Substitutions in an antibody Fv against a Vibrio SDR family oxidoreductase

The starting design is an antibody Fv modelled against a helix, a strand and the adjoining loops of an SDR family NAD(P)-dependent oxidoreductase from Vibrio. All structures and effects described here are computed predictions, with no binding measurements behind them. Numbering runs sequentially along each chain.

Target, possibly only part of the protein: MIVITGASSGLGAELAKLYDAEGKATYLTGRSESKLSTVTNCLSNNVGYRACDLASHQEVEQLFEQLDSIPSTVVHSAVCGFLS

Starting design: VH: QVQLVQSGAEVKKPGASVKVSCKASGYTFTDHRISWVRQAPGQGIEWMGWIAPVAGVTNYAQKVQGRVTMTTDRSTSTAYMDLRSLRSDDTAVYYCARDAYDKTGGDYLPTGMDVWGQGTTVTVSS VL: DVVMTQSPLSLPVTLGQPASISCRSSQSLVAYFGNIRLNWFQQRPGQSPRRLIYKASNRDSGVPDRFSGSGSGTDFTLKISRVEAEDVGFYYCMQHIKTPYTFGGGTKVEIK

Folding the sequences together gives this model.
């Protein structure tokens, strides 16, 4: 499973589409539920999505605590770091 | 109340085209893909594809690839399915259905097709 | 393509008695987060399909609690605890883990 942060628009949205075209399972996160829905509706292999303030340490912790499997790849397309 | 209302029955000759409409109400049209399926008389159900309303991105079943075009009109919240080069084995009831997500909890996860239109009978005969 | 196999094809049932419909997929329908990509639909005579169950076991709003779904992986069951006259019609399972989305062949429930 590939987790893509900042997937609402821009580079993150384009990376989501590229991984999906390769047949990769994608889970999307970003600030805007409506923009995430728009990106997700274009994908065939989307696992799901969640709105998350990536600048919030607490929300980032909650996001990764709620994942039921360890992601094989985490793609950061936003300025905040999940693993810092 | 979420509702999908389809256009009326069509009778066509082989080689013609048909365009079925599906007007959505009771929800934000751009939040959901629309799937199209068909059911031949006395037969099971066959998925034809889906369309994402905002980007117009489509996914067509291989059986209808090259003969089908799915479009949307966001201003009227209406989805369209255009099937060309009709054959007698295209005789079926055609349905639109809304693709849905489970919104319980923080995760939005796909849940299949939750709401269906009333169906549009297309008869292809010489 | 994912093959969906339903049994039985025809299910005559006495009013008030239980009914059980089986659906088997050619591959696992379990996605991440335990999201089982299986729907059950009811199609009453002359009507469009109606979703009864999503995620293999979750009833949609307004679906009577006599309907229950169970199973995971490749083996799924729809049960009607006490069949009523209004339950007559066709029942279909569907997978949505991979395109093209595919349906079982259907089960005709009728009162004997």
């Amino acid at each position: 499973m590939i987790v893509i942060t900042g997937a609402s628009s821009g580079l993150g949205a384009e990376l989501a589409k590229l991984y999906d075209a390769e047949g990769k399972a994608t889970y999307l996160t970003g600030r805007s539920e409506s923009k995430l829905s728009t990106v997700t509706n274009c994908l065939s292999n989307n696992v799901g999505y969640r709105a998350c303030d990536l600048a919030s340490h607490q929300e980032v912790e909650q996001l990764f605590e709620q994942l039921d499997s360890i992601p094989s790849t985490v793609v950061h397309s936003a300025v905040c770091g999940f693993l810092s | 109340q979420v509702q999908l209302v389809q256009s009326g029955a069509e009778v066509k000759k082989p080689g013609a085209s048909v365009k079925v409409s599906c007007k959505a109400s009771g929800y934000t049209f751009t939040d959901h893909r629309i799937s199209w399926v068909r059911q031949a008389p006395g037969q099971g159900i066959e998925w034809m594809g889906w369309i994402a309303p905002v980007a117009g991105v489509t996914n067509y079943a291989q059986k209808v690839q090259g003969r089908v075009t799915m479009t949307t009109d966001r201003s009227t919240s209406t989805a369209y399915m255009d099937l060309r080069s009709l054959r007698s084995d295209d005789t079926a009831v055609y349905y639109c259905a809304r693709d849905a997500y489970d919104k319980t909890g923080g995760d939005y996860l796909p849940t299949g097709m939750d709401v269906w239109g009333q169906g549009t009978t297309v008869t292809v005969s010489s | 393509d994912v093959v969906m196999t339903q049994s039985p094809l025809s299910l005559p049932v006495t009013l008030g008695q239980p009914a059980s419909i089986s659906c088997r997929s050619s591959q696992s329908l379990v996605a991440y987060f335990g999201n089982i990509r299986l729907n059950w639909f009811q199609q009453r005579p002359g009507q469009s399909p109606r979703r009864l169950i999503y995620k293999a076991s979750n009833r949609d709003s307004g679906v009577p609690d006599r309907f229950s779904g169970s199973g995971s992986g490749t083996d799924f069951t729809l049960k009607i605890s006490r069949v009523e006259a209004e339950d007559v019609g066709f029942y279909y399972c569907m997978q949505h883990i991979k395109t093209p989305y595919t349906f079982g062949g259907g089960t005709k429930v009728e009162i004997k």

Heavy-chain D31, R33, W50, A52, V54, V57 and N59 gather around the end of the target helix and the loop after it, from T38 to S44. In CDR-H3, heavy-chain Y101 lies against target T40 and Y49, heavy-chain D107 meets target Y27 and R50, and heavy-chain Y108 pairs its backbone with that of target Y49. Light-chain Y32 and F33 cover a largely nonpolar patch around target M1, while light-chain R37 reaches the backbone of target N46.

Swapped into the starting design, heavy-chain G106A boosts predicted binding. The glycine only grazes target Y49 and R50, whereas the alanine makes a backbone hydrogen bond to R50. Alanine allows fewer backbone conformations and may settle the loop against the strand. This mutant becomes the running best.

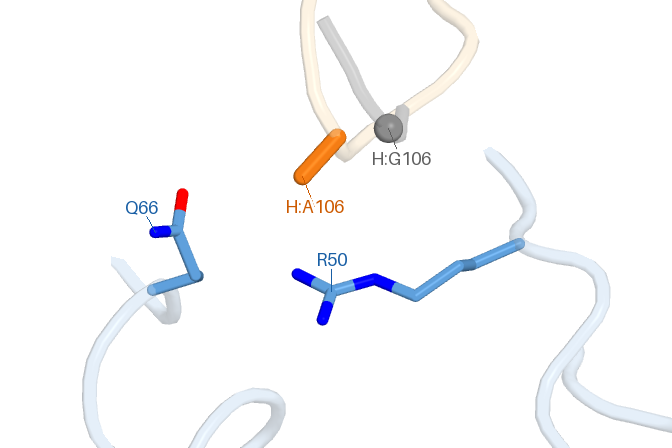
Heavy-chain G106A near target R50 and Q66, with the old side chain gray, the new one orange and target residues blue. These views use one predicted model apiece and draw its polar contacts as dashes; a bond that most other predictions lack is treated as absent in the text.

The predicted outcome of heavy-chain D31E/P110Y is a large loss of binding. Beforehand, heavy-chain D31 hydrogen bonds through its backbone to target N41, and heavy-chain P110 skims target N46, V47 and G48. The mutant cannot be placed reliably on the target. Trading a rigid proline for a bulky ring could distort CDR-H3, but either substitution may be responsible.

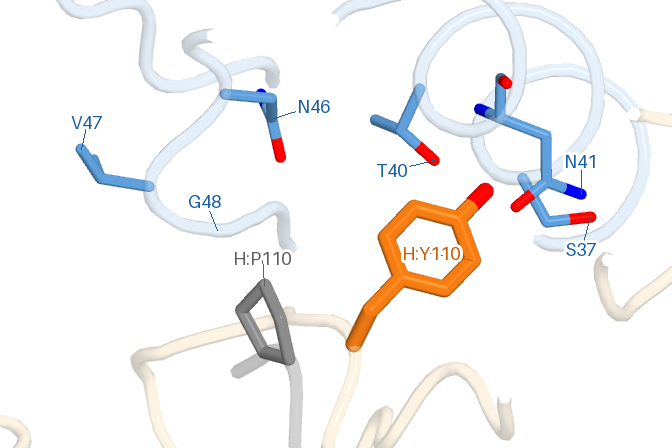
Heavy-chain P110Y, overlaid on the earlier design's pose, with target S37, T40, N41, N46, V47 and G48.

Introducing light-chain Y32N leaves predicted affinity about the same. The tyrosine rests against target M1, A25 and V47. Asparagine keeps M1 and V47, gives up A25 and hydrogen bonds to target D68, so a new polar contact may offset the lost ring. The substitution is not carried forward.

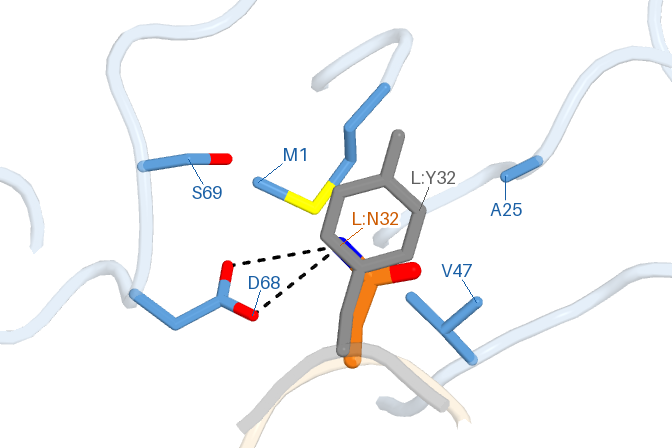
Light-chain Y32N with target M1, A25, V47, D68 and S69.

The heavy-chain D107N mutant is predicted to bind more strongly than the running best. Aspartate lies against target Y27, hydrogen bonds to it and forms a salt bridge with target R50. Asparagine keeps the Y27 contacts without the salt bridge. Meanwhile, heavy-chain Y108 gains contact with target R50, and light-chain Y32 and F33 reach target I70. A neutral amide may be cheaper to bury here, letting its neighbours sit closer. D107N joins G106A in the running best.

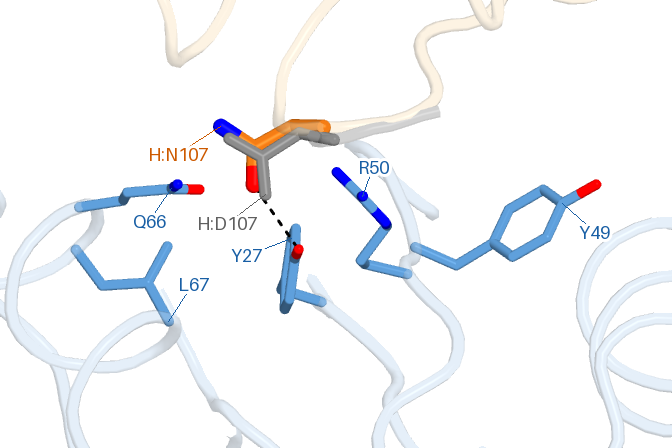
Heavy-chain D107N with target Y27, Y49, R50, Q66 and L67.

Built from that design, heavy-chain Y108F/T111W is modelled as a far weaker binder. Phenylalanine preserves the backbone pairing with target Y49, but lacks the hydroxyl that bonds to target E33 and also loses target R50. The light chain lets go of target I70 while gaining a backbone hydrogen bond to target D68. Neither residue at heavy-chain 111 holds a steady target contact. The missing hydroxyl is a plausible cause, though the tryptophan could also disturb the loop.

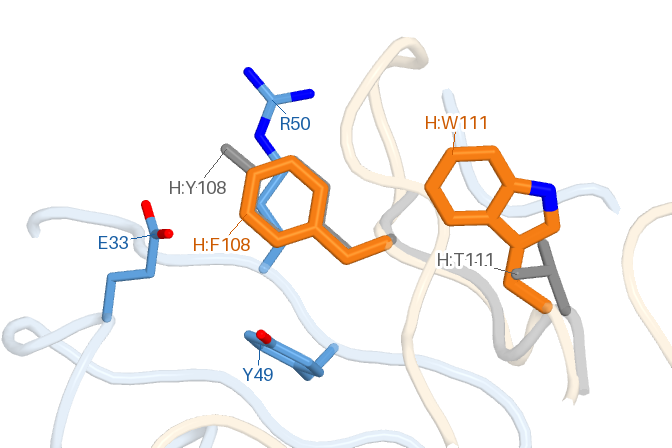
Heavy-chain Y108F/T111W with target E33, Y49 and R50.

Computed affinity after heavy-chain Y101D is reduced. In the running best, the tyrosine leans on target Y49. Aspartate still touches that residue and adds a hydrogen bond to it, and heavy-chain D31 gains one to target S34. These bonds apparently do not repay the loss of aromatic surface or the cost of bringing a charge into the interface.

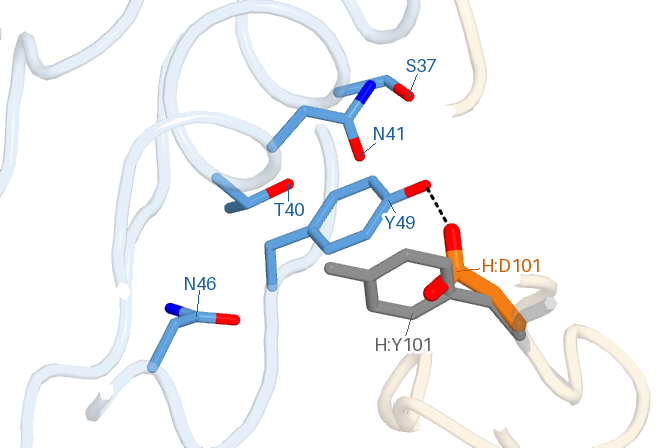
Heavy-chain Y101D with target S37, T40, N41, N46 and Y49.

Placed in the running best, heavy-chain R33Y severely impairs predicted binding. Arginine lies along target N41 and hydrogen bonds to the backbone of target L43, whereas the mutant has no dependable bound arrangement. The end of a helix tends to expose carbonyl oxygens, which suit a long, positive hydrogen bond donor. A rigid tyrosine probably cannot reproduce that fit.

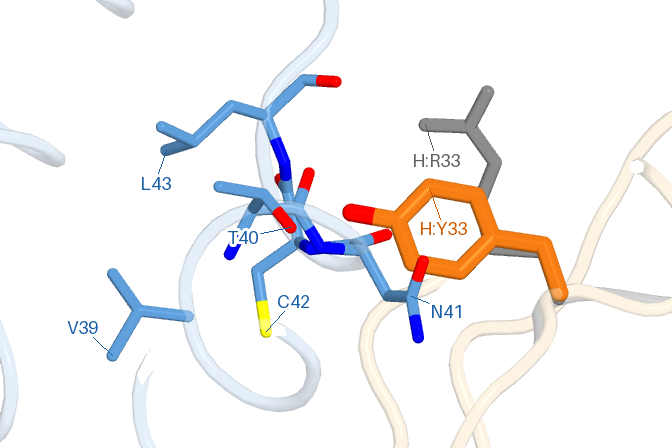
Heavy-chain R33Y, overlaid on the earlier design's pose, with target V39 through L43.

For light-chain Y32V, the predicted result is a loss of binding. Here the tyrosine touches target M1, A25, V47 and I70 and hydrogen bonds to the M1 backbone. Valine retains only V47 and I70, and light-chain R37 loses its bond to target N46. Since asparagine is tolerated in an earlier background, reaching target M1 and offering a polar group may matter more than hydrophobicity alone.

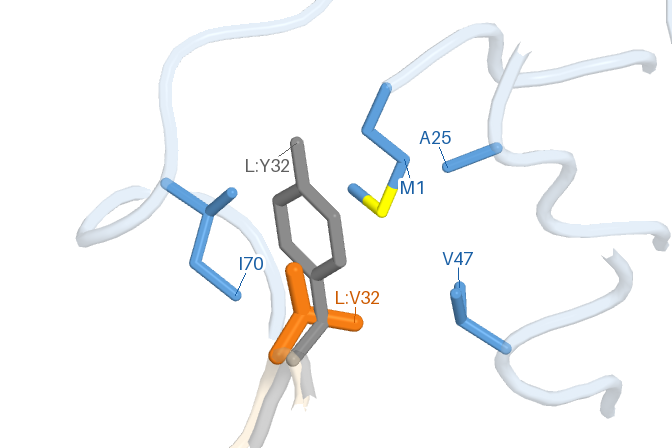
Light-chain Y32V with target M1, A25, V47 and I70.

Introducing heavy-chain W50I/light-chain R37V sharply decreases predicted affinity. The tryptophan covers target C42 and L43, and the arginine bonds to the backbone of target N46. Neither shorter replacement keeps a steady contact. The hydrogen bonds from heavy-chain Y108 to target E33 and light-chain Y32 to target M1 also go, although heavy-chain Y101 gains one to target N46. The whole interface seems to shift, and the share due to each substitution is unknown.

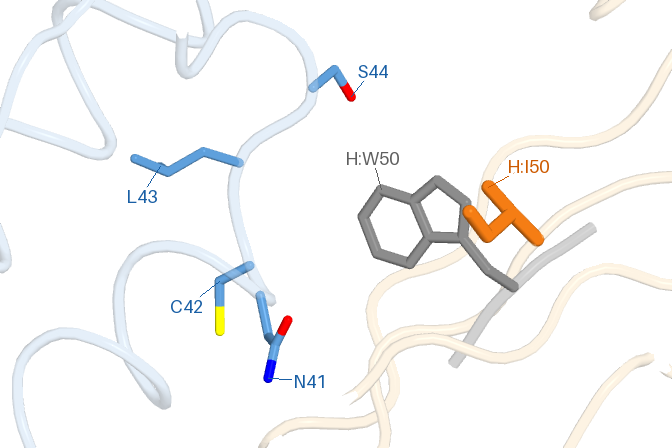
Heavy-chain W50I with target N41, C42, L43 and S44.

The heavy-chain D31E/A52I mutant is expected to bind far more weakly than the running best. Heavy-chain A52 fits against target N41 and C42, near the backbone bond from heavy-chain D31 to target N41. No trustworthy placement emerges for the mutant. A branched isoleucine may crowd the helix, but D31E also appears in the earlier unfavorable pair and cannot be ruled out.

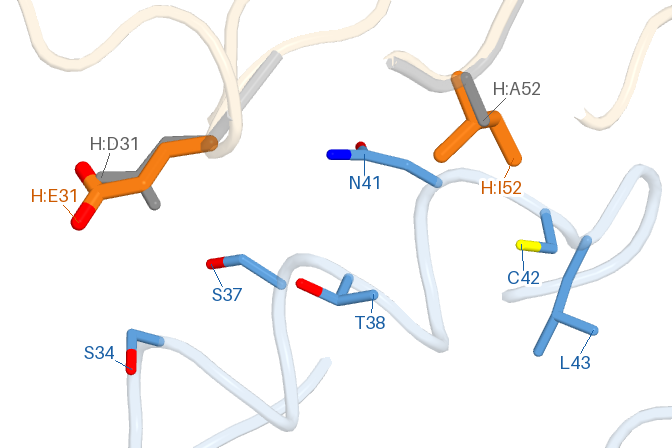
Heavy-chain D31E/A52I, overlaid on the earlier design's pose, with target S34, S37, T38, N41, C42 and L43.

Made from the running best, heavy-chain K103E is a much weaker binder in the prediction. The lysine forms a salt bridge with target E33 and a hydrogen bond to target Y49. With glutamate, the position of the Fv on the target becomes uncertain. Reversing the charge would put two carboxylates close together, so repulsion is a likely explanation.

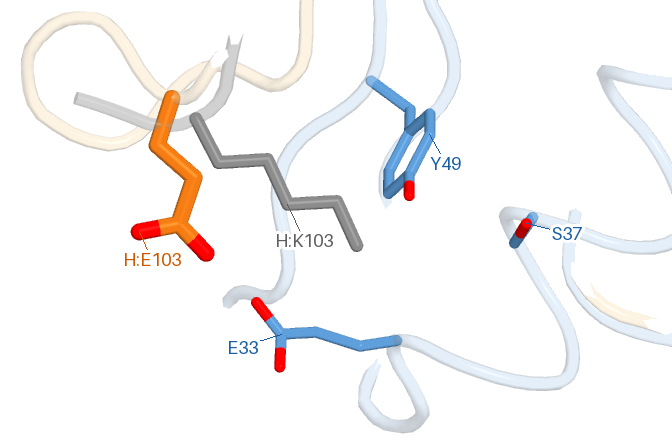
Heavy-chain K103E with target E33, S37 and Y49.

Modelled affinity after heavy-chain P110L is lower. Proline only brushes target N46 and V47, and leucine finds no lasting contact. Heavy-chain Y101 gains contacts with target T40 and N41, but light-chain Y32 and F33 lose target I70. These changes at a distance suggest that the proline matters mainly for the shape of CDR-H3.

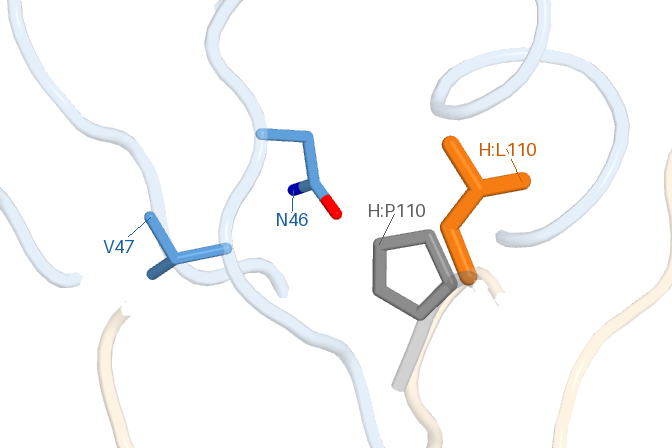
Heavy-chain P110L with target N46 and V47.

Swapping heavy-chain Y101S into the running best impairs predicted binding. The tyrosine's contact with target Y49 disappears, and serine makes no steady replacement. At target R50, heavy-chain A106 trades its backbone hydrogen bond for simple contact, and heavy-chain Y108 loses its hold. Together with the aspartate result, this suggests that heavy-chain 101 needs a large ring.

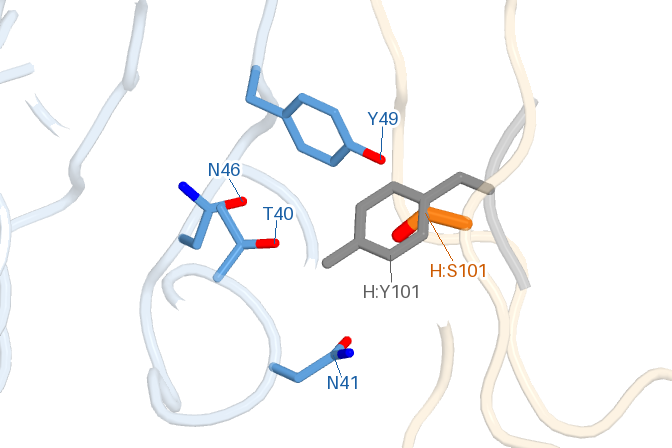
Heavy-chain Y101S with target T40, N41, N46 and Y49.

The computed outcome of heavy-chain R33L is a large loss of binding. Where arginine engages target N41 and the L43 backbone, the leucine mutant yields no reliable complex. Leucine can mimic the arginine's nonpolar stem, but its side chain cannot donate a hydrogen bond. With tyrosine also faring badly, the charged tip and its reach appear to be what this site needs.

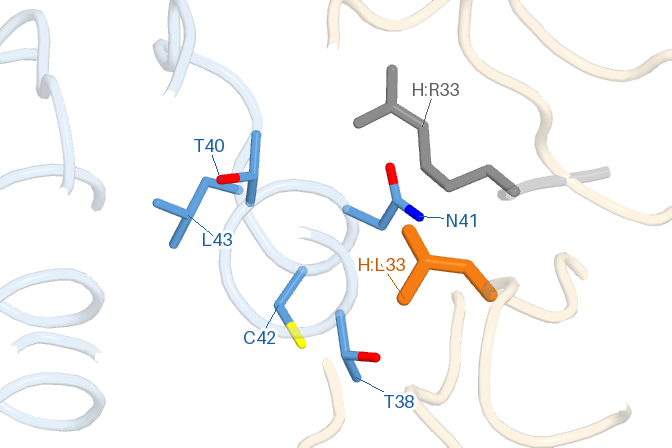
Heavy-chain R33L, overlaid on the earlier design's pose, with target T38 and T40 through L43.

Introducing heavy-chain D31T leaves expected affinity essentially unchanged. Threonine keeps the backbone hydrogen bond to target N41 and adds one to target S37. Elsewhere, gains such as light-chain F33 reaching target V47 and D68 accompany losses that include the salt bridge from heavy-chain K103 to target E33. A contact made through the backbone may explain why the aspartate is replaceable. The running best keeps heavy-chain D31.

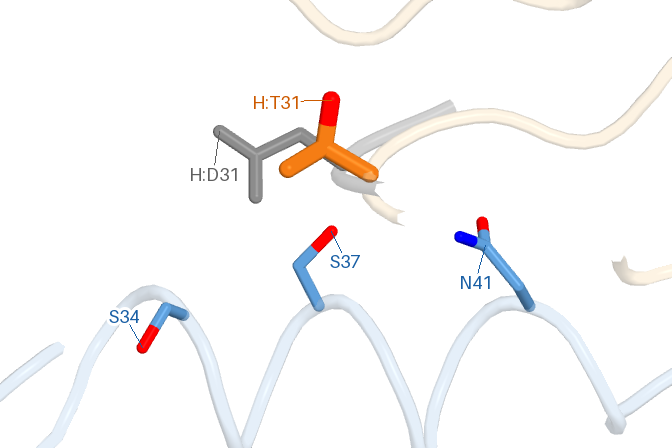
Heavy-chain D31T with target S34, S37 and N41.

The heavy-chain Y101W/light-chain V30G mutant is predicted to be a stronger binder than the running best. Where tyrosine touches only target Y49, tryptophan spans T40 and Y49 and hydrogen bonds to target N41, linking helix and strand. Light-chain 30 has no steady contact before or after, and light-chain Y32 loses its bond to the target M1 backbone. The indole offers the more visible explanation, but an effect of glycine on CDR-L1 cannot be separated from it. Both substitutions are carried forward.

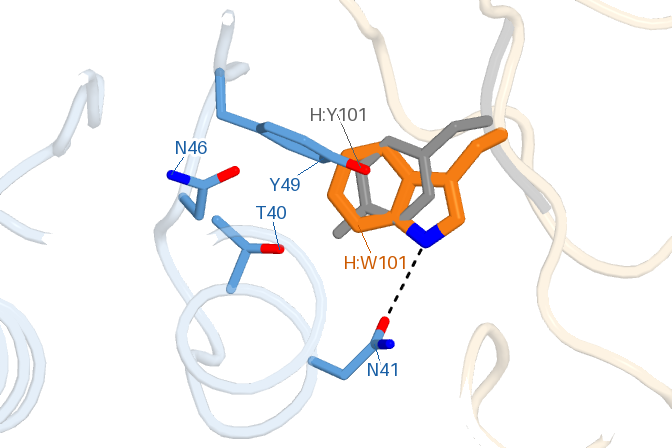
Heavy-chain Y101W with target T40, N41, N46 and Y49.

Built on this new running best, light-chain Y32F/R37S is the weaker binder by prediction. Phenylalanine keeps the tyrosine's contacts with target M1 and V47 but loses A25 and I70. Serine drops the arginine's hydrogen bond to the target N46 backbone, presumably because it is too short. Either loss could account for the result.

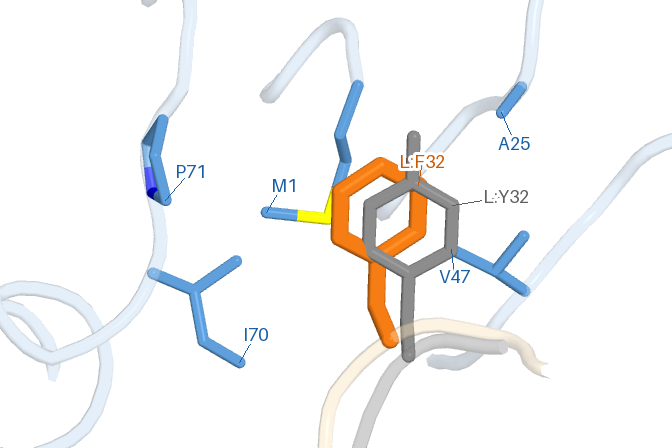
Light-chain Y32F with target M1, A25, V47, I70 and P71.

The best design overall carries heavy-chain Y101W/G106A/D107N and light-chain V30G. Its predicted binding is far better than that of the starting design, and its interface is modelled with confidence. In it, heavy-chain G105 also makes a backbone hydrogen bond to target R50, and heavy-chain A106 and N107 reach target Q66.

Final design: VH: QVQLVQSGAEVKKPGASVKVSCKASGYTFTDHRISWVRQAPGQGIEWMGWIAPVAGVTNYAQKVQGRVTMTTDRSTSTAYMDLRSLRSDDTAVYYCARDAWDKTGANYLPTGMDVWGQGTTVTVSS VL: DVVMTQSPLSLPVTLGQPASISCRSSQSLGAYFGNIRLNWFQQRPGQSPRRLIYKASNRDSGVPDRFSGSGSGTDFTLKISRVEAEDVGFYYCMQHIKTPYTFGGGTKVEIK

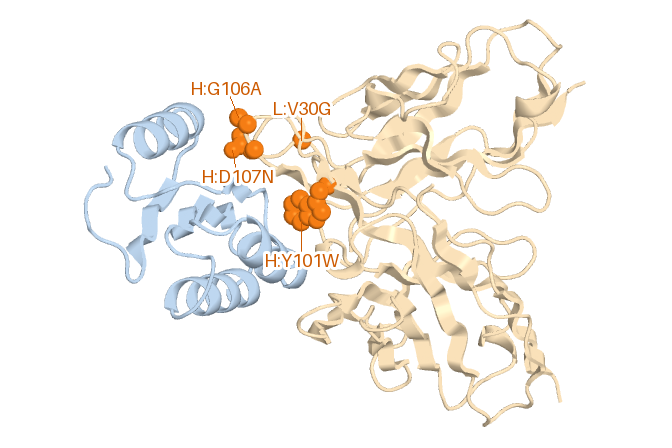
The whole final complex, with the target pale blue, the binder pale orange and side chains that differ from the start as orange spheres.

Against this target, the predictions favor a CDR-H3 fitted closely to the strand at target Y49 and R50. On the heavy chain, that means a large aromatic at 101, alanine over glycine at 106, a neutral amide at 107 and proline at 110, with K103 and Y108 kept facing target E33. At the helix end, they favor heavy-chain R33 for its reach to the target backbone. Broad heavy-chain W50, small heavy-chain A52 and long, polar light-chain R37 also look worth keeping, although their evidence, like that for heavy-chain Y108, comes from paired substitutions. The patch around target M1 is covered by light-chain Y32 and the untested F33, with asparagine tolerated at 32 and valine disfavored. Heavy-chain 31 accepts threonine.

The predictions argue against a negative charge facing target E33, small residues at heavy-chain 101, and aromatic or aliphatic replacements for heavy-chain R33. They also caution against judging a substitution by its polar contacts alone, since predicted binding can rise as a salt bridge disappears and fall as hydrogen bonds are added.